Antibody variants against a RidA family protein

Target, a RidA family protein from Alphaproteobacteria: MATKKPTRQFIQLSEGELNYAMSRAVVQGDWCFVSGTMGYDYKKQELPESAAQQAMNTFTNIRQALDAAGFELGHTVRVQYTVSDRKYVKEVLPIIKAHFDKILPAATMVLAEMVDPKGKIEIEVTCFKGA

Starting antibody Fv: VH: EVQLVQSGAEVKKPGSSVKVSCKASGYTFNKHTISWVRQAPGQGLEWMGEIFPIFDTAYYAQKFQGRVTITADESTSTAYMELSSLRSEDTAVYYCARGFQFFYGFAYWGQGTLVTVSS VL: NFMLTQPHSVSESPGKTVTISCTRSSGNIDANAVQWYQQRPGSAPTTVIYRYEYRESGVPDRFSGSIDSSSNSASLTISGLKTEDEADYYCQSTESRSYPKVFGGGTKLTVL

A model of the two together, with the target as the first chain:
């Protein structure tokens, strides 16, 4: 009996992912690459004002993408944070620690503007199940 | 307020073409897709294709490839769908619909354009 | 290349609850968000549920959406049925690697 053969899987959950020629996440073998994710609240259809709330929502959105991909946050080996202003770093660090304190992925944090000018933090994770 | 207003009903002969317009307002036109969806009498919804105006790139359902052309005019904020080589089974209401950043589907719909193909 | 299968029709009495299923033939229901549309006779469709479970603005909380990964399906549930809920309902999703947006065949809800 034929089983489902492994192929590259594309996760399409929200927004204009196709509009910008991207996926929410891409699964290749034991790897999952989650696109830059912002703290949109899909119930309220908004990006909240505070950087802390954006960060909390961002992790919620990443977990949803990972769940759809058959991964979990604990599989994260690499993370990048883009923060729009230095003043938000202190605000988001406790939230980052709450999610990654026992996972300890390799990380980069940069200061840069996001494509959405209301964005205060954007998070990108790469996950690996093989270990 | 987002509005999509379509051109009026048309009666066409088999073998001819029809071009339906969809005038958009209330948003930045080139930042969202416009899709075309049709519904034959008593039937369900059928996606025909879409255009993302900022890239001037259209994508078509395989069934309509070669017969449908979707275009956009940014200066008038108007999308167009042209269907050629019309047959009686192309009789349907044709809708334009706009994408939305918070979900993978259609947030706003035009009022529909009835196209009747008869001899 | 996938289909979304819905029952052709469902009916139920006012005040009761109905569930409309939407089963995906291939690929994972989890991987591509599901929307639900309501279409009353002579009108354009309107969005009821998006991204599996969220209600569009103005939609009563008696409308809810859910998924079941084991059956590869989504469901629209309408509780406290009212005669104004009588309409056609369509689910919609997309293919993971391409642009086609796929509608279910539609379900005619009759409120007896």

The site takes in a strand, loops and a little helix from F10 to Y20, a loop from Y40 to E46, and a helical patch from Q64 to A68. Antibody residues are always marked heavy or light, and unmarked residues belong to the target. Numbering is sequential along each chain. All structures here are models, and every verdict on binding is computed from them rather than measured.

1. In the starting design, heavy F100 in CDR-H3 rests against Q45. What does the replacement heavy F100N do? Predicted binding is stronger, and this variant becomes the current lead. The asparagine hydrogen-bonds to Q45, and its backbone bonds to E15. Elsewhere, heavy F52 reaches Y20 and light Y99 bonds to the L18 backbone. An amide probably suits the polar Q45 better than a ring does.

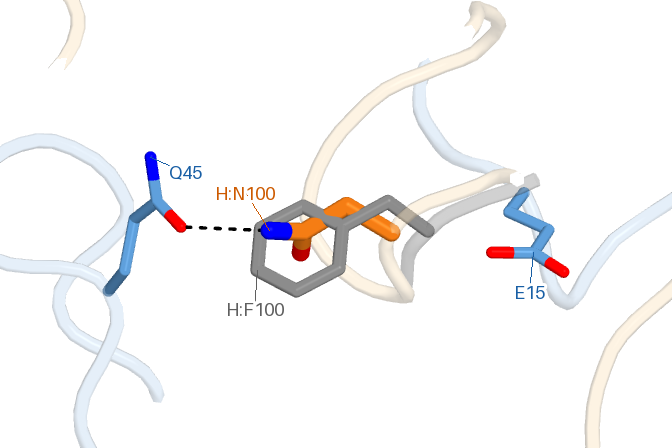
Heavy F100N beside E15 and Q45, with the old side chain gray, the new one orange and target residues blue. Here and below, any dashes link polar atoms that lie close in one sampled model; a bond that most other predictions lack is treated as absent in the text.

2. Light Y99 in CDR-L3 lies against L18 and hydrogen-bonds to its backbone. How does light Y99R fare? Predicted binding is essentially unchanged, so the current lead stays. Arginine touches L18 in the same ways, suggesting that a long side chain with a hydrogen-bond donor can stand in for tyrosine. CDR-H3 also rearranges, with heavy F103 taking over Y42 and Q45 from heavy F102.

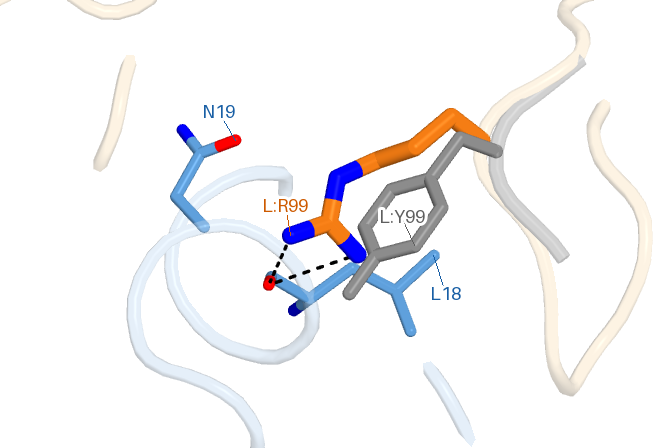
Light Y99R with target residues L18 and N19.

3. Heavy F55 in CDR-H2 leans on Y20. What follows from heavy F55V? The variant comes out about level and is not kept. Valine has no lasting contact with the target, and heavy F52 also leaves Y20, so packing on that tyrosine seems to contribute little.

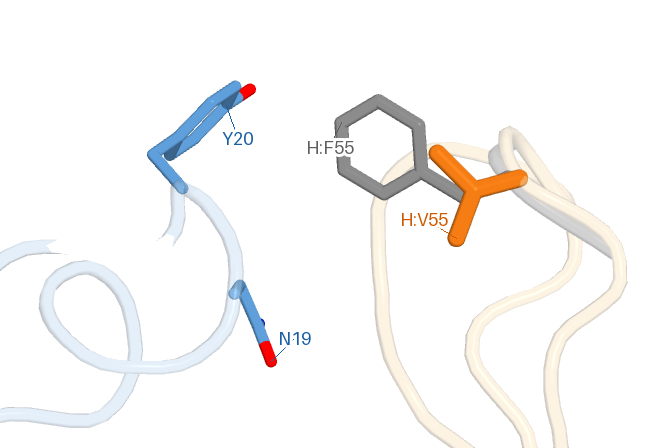
Heavy F55V with target residues N19 and Y20.

4. Heavy F103 in CDR-H3 shares a backbone-to-backbone hydrogen bond with E15. What is the effect of heavy F103N? The modelled interface deteriorates, and phenylalanine stays. The asparagine finds no stable partner, heavy N100 loses its bond to Q45, heavy Y104 leaves L18, and light Y50 releases the K43 backbone. The ring may support the loop shape on which these contacts depend.

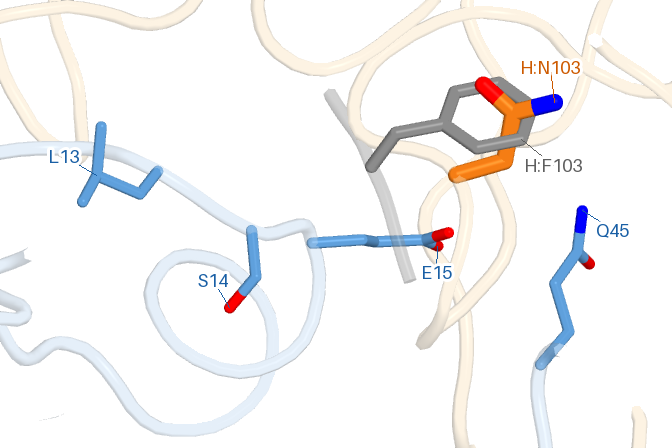
Heavy F103N with target residues L13, S14, E15 and Q45.

5. Light E95 in CDR-L3 only grazes L18. How does light E95F compare with the current lead? The prediction is much the same, and the replacement is set aside. Phenylalanine merely brushes Q12, while heavy F52 loses its packing with Y20 and light S96 its packing with F10. The position is probably too far from the target for its chemistry to matter much.

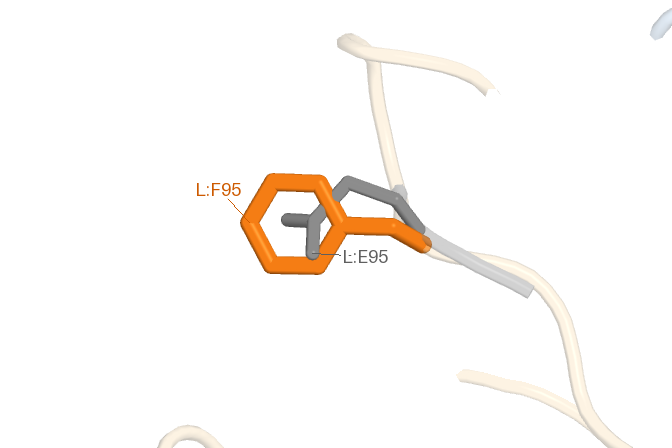
Light E95F, with no target residue close enough to be drawn.

6. Heavy F102 in CDR-H3 sits against Y40, Y42, Q45 and E46. What happens with heavy F102E? Predicted binding holds about steady, leaving the current lead in place. Glutamate touches only Y40, and some neighboring contacts lapse, but heavy Q101 now packs and hydrogen-bonds with G16. That gain may offset the losses.

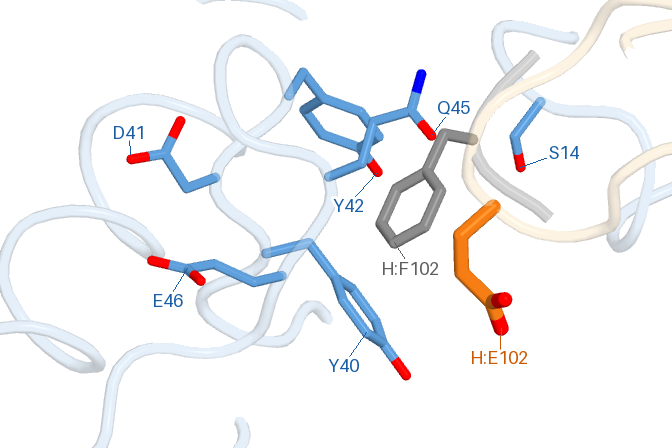
Heavy F102E with target residues including Y40, Y42, Q45 and E46.

7. Light Y50, a framework residue, hydrogen-bonds to the backbone of Y42 and K43, and both touches and bonds to Q45. Where does light Y50I land? It comes out behind in the prediction and is dropped. Isoleucine keeps no regular contact, and the antibody shifts on the target, forming new links that include a salt bridge from heavy K31 to D116. These apparently cannot make up for the reach and hydroxyl group of tyrosine.

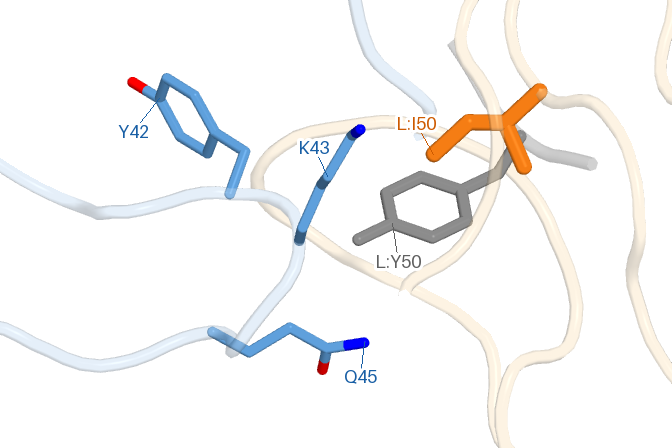
Light Y50I with target residues Y42, K43 and Q45.

8. Light Y54 in CDR-L2 lies along Y42 and K43. What does light Y54Q bring? Predicted binding is far weaker, and tyrosine is retained. The variant cannot be placed reliably on the target, so its contacts are unknown. A broad ring plausibly covers Y42 and the hydrocarbon stem of K43 in a way that flexible glutamine cannot.

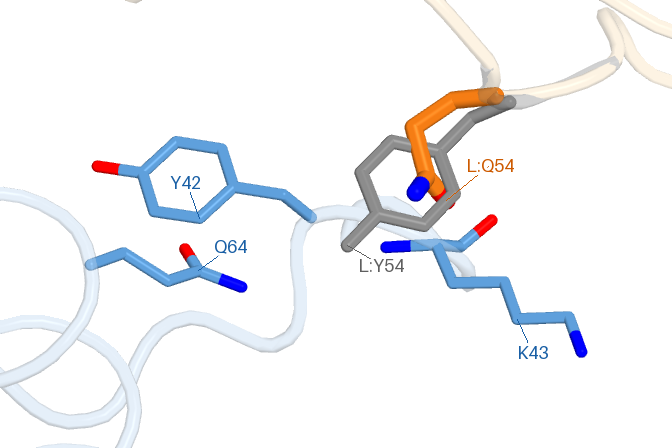
Light Y54Q laid onto the earlier design's pose, with target residues Y42, K43 and Q64.

9. This trial returns to heavy F55 and its contact with Y20. How does heavy F55W perform? Predicted binding scarcely moves, and the current lead stands. Tryptophan still meets Y20 and adds a hydrogen bond to the N19 backbone, but heavy F52 leaves Y20 and light Y99 loses its bond to L18. With valine also neutral, the position looks tolerant of size.

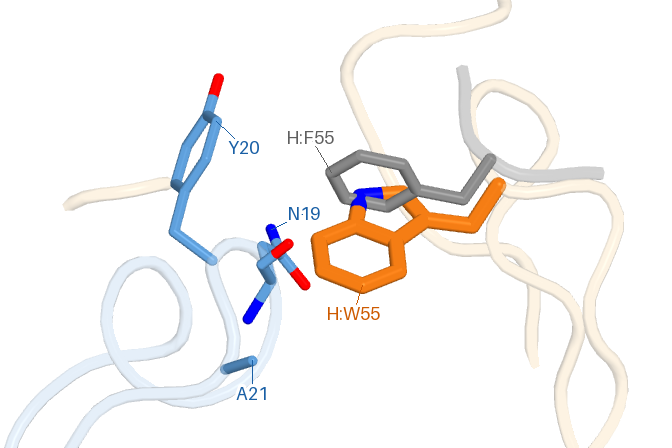
Heavy F55W with target residues N19, Y20 and A21.

10. Heavy Y104 in CDR-H3 touches Q12, S14, E15 and L18. What comes of heavy Y104P? The modelled interface improves, and the replacement joins heavy F100N in the current lead. Proline settles against L13 and S14, while heavy Q101 gains a hydrogen bond to Y40. Its compact ring restricts the backbone and may hold CDR-H3 in a shape that fits the site.

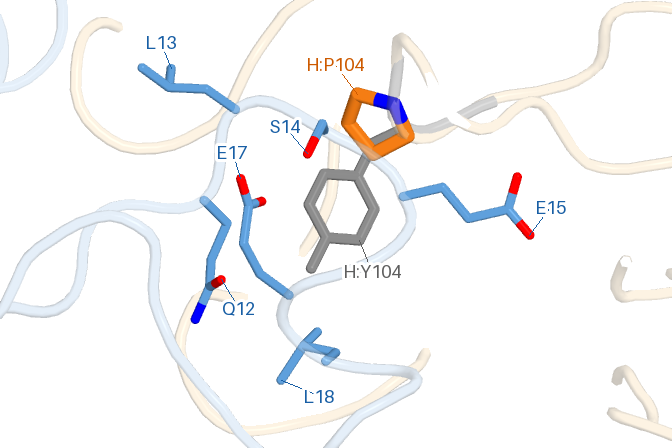
Heavy Y104P with target residues including Q12, L13, S14, E15 and L18.

11. Light T94 in CDR-L3 has no consistent partner on the target. What does the prediction make of light T94H? It shows no clear difference, so threonine stays. Histidine reaches Q12 and L18, and the light R97 backbone bonds to Q12. However, light S96 lets go of F10 and light Y50 loses its packing with Y42, so the changes may cancel.

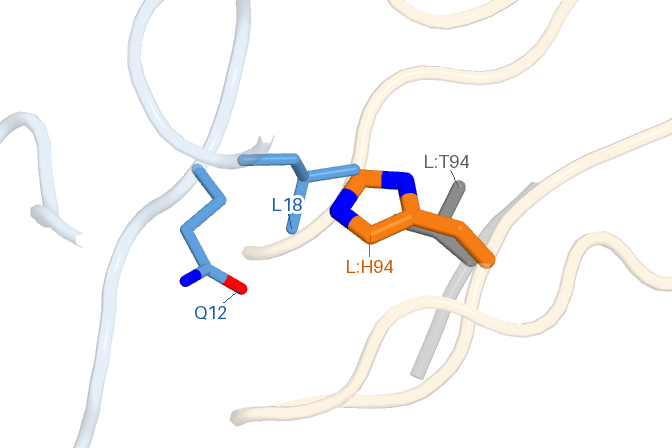
Light T94H with target residues Q12 and L18.

12. Light D30 in CDR-L1 makes only glancing contact with L13 and A68. How does light D30K turn out? It comes out ahead in the prediction and is carried into the current lead. Lysine lies against D67 and A68 and forms a salt bridge with D67. The likely reason is that a long, positive side chain complements an acidic spot that aspartate could not.

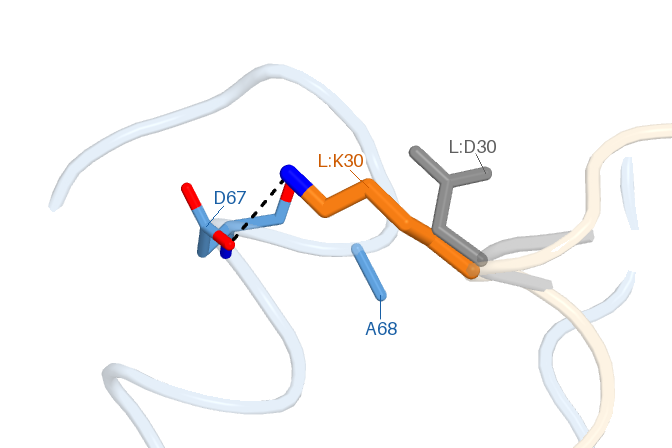
Light D30K with target residues D67 and A68.

13. Light Y99 still touches L18 and bonds to its backbone. What does light Y99R do now that heavy P104 and light K30 are present? Predicted binding is again about unchanged, and the replacement is not adopted. Arginine preserves the L18 contacts and adds a hydrogen bond to N19, which may be worth little more than the bonds to water it displaces.

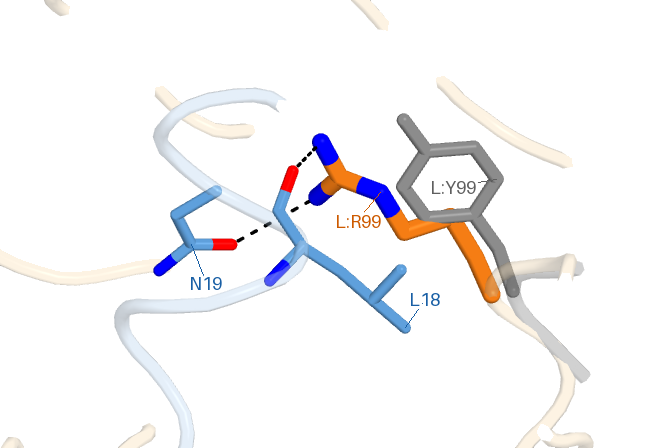
Light Y99R beside target residues L18 and N19.

14. Heavy F52 in CDR-H2 rests on N19 and Y20. What results from heavy F52V? The variant roughly ties with the current lead, which stays. Valine keeps only N19, heavy F55 also meets N19, and heavy Q101 loses its bond to Y40. As in trial 3, contact with Y20 appears dispensable.

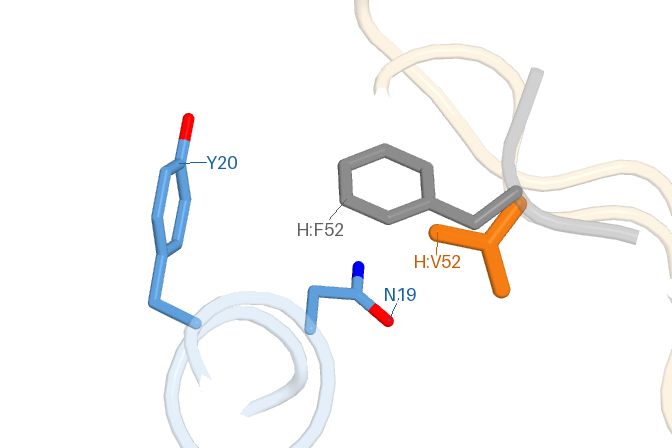
Heavy F52V with target residues N19 and Y20.

The best design overall combines heavy F100N, heavy Y104P and light D30K. Its predicted binding is far stronger than that of the start, and its interface is modelled with confidence.

Final sequences: VH: EVQLVQSGAEVKKPGSSVKVSCKASGYTFNKHTISWVRQAPGQGLEWMGEIFPIFDTAYYAQKFQGRVTITADESTSTAYMELSSLRSEDTAVYYCARGNQFFPGFAYWGQGTLVTVSS VL: NFMLTQPHSVSESPGKTVTISCTRSSGNIKANAVQWYQQRPGSAPTTVIYRYEYRESGVPDRFSGSIDSSSNSASLTISGLKTEDEADYYCQSTESRSYPKVFGGGTKLTVL

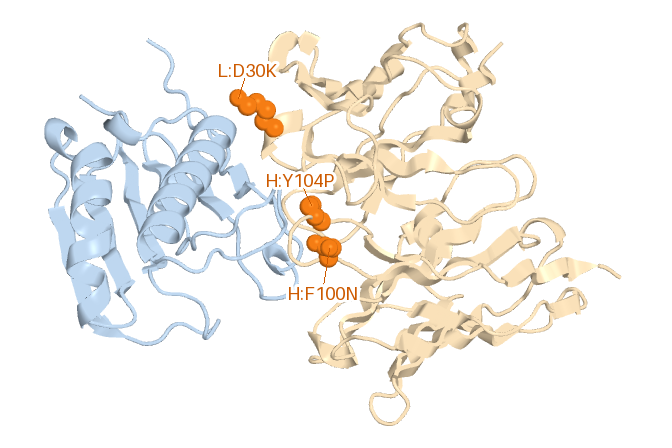
The whole final complex, with the target pale blue, the antibody pale orange and side chains that differ from the start as orange spheres.

Against this target, the predictions favor tyrosines at light 50 and light 54, facing the loop around Y42 and K43. They also favor an amide at heavy 100 for Q45, proline at heavy 104 against L13 and S14, and lysine at light 30 opposite D67. Phenylalanine is preferred to asparagine at heavy 103, perhaps as support for the loop. The backbones of light A31 and light A33 pair with Q12, and light R51 engages L13, Y42 and Q64, although no trial tests these positions.

Heavy 52, 55 and 102 and light 94, 95 and 99 tolerate the replacements tried, and extra contacts there bring no clear predicted gain. The changes to avoid are trading the ring for a smaller side chain at light 50, heavy 103 and, above all, light 54.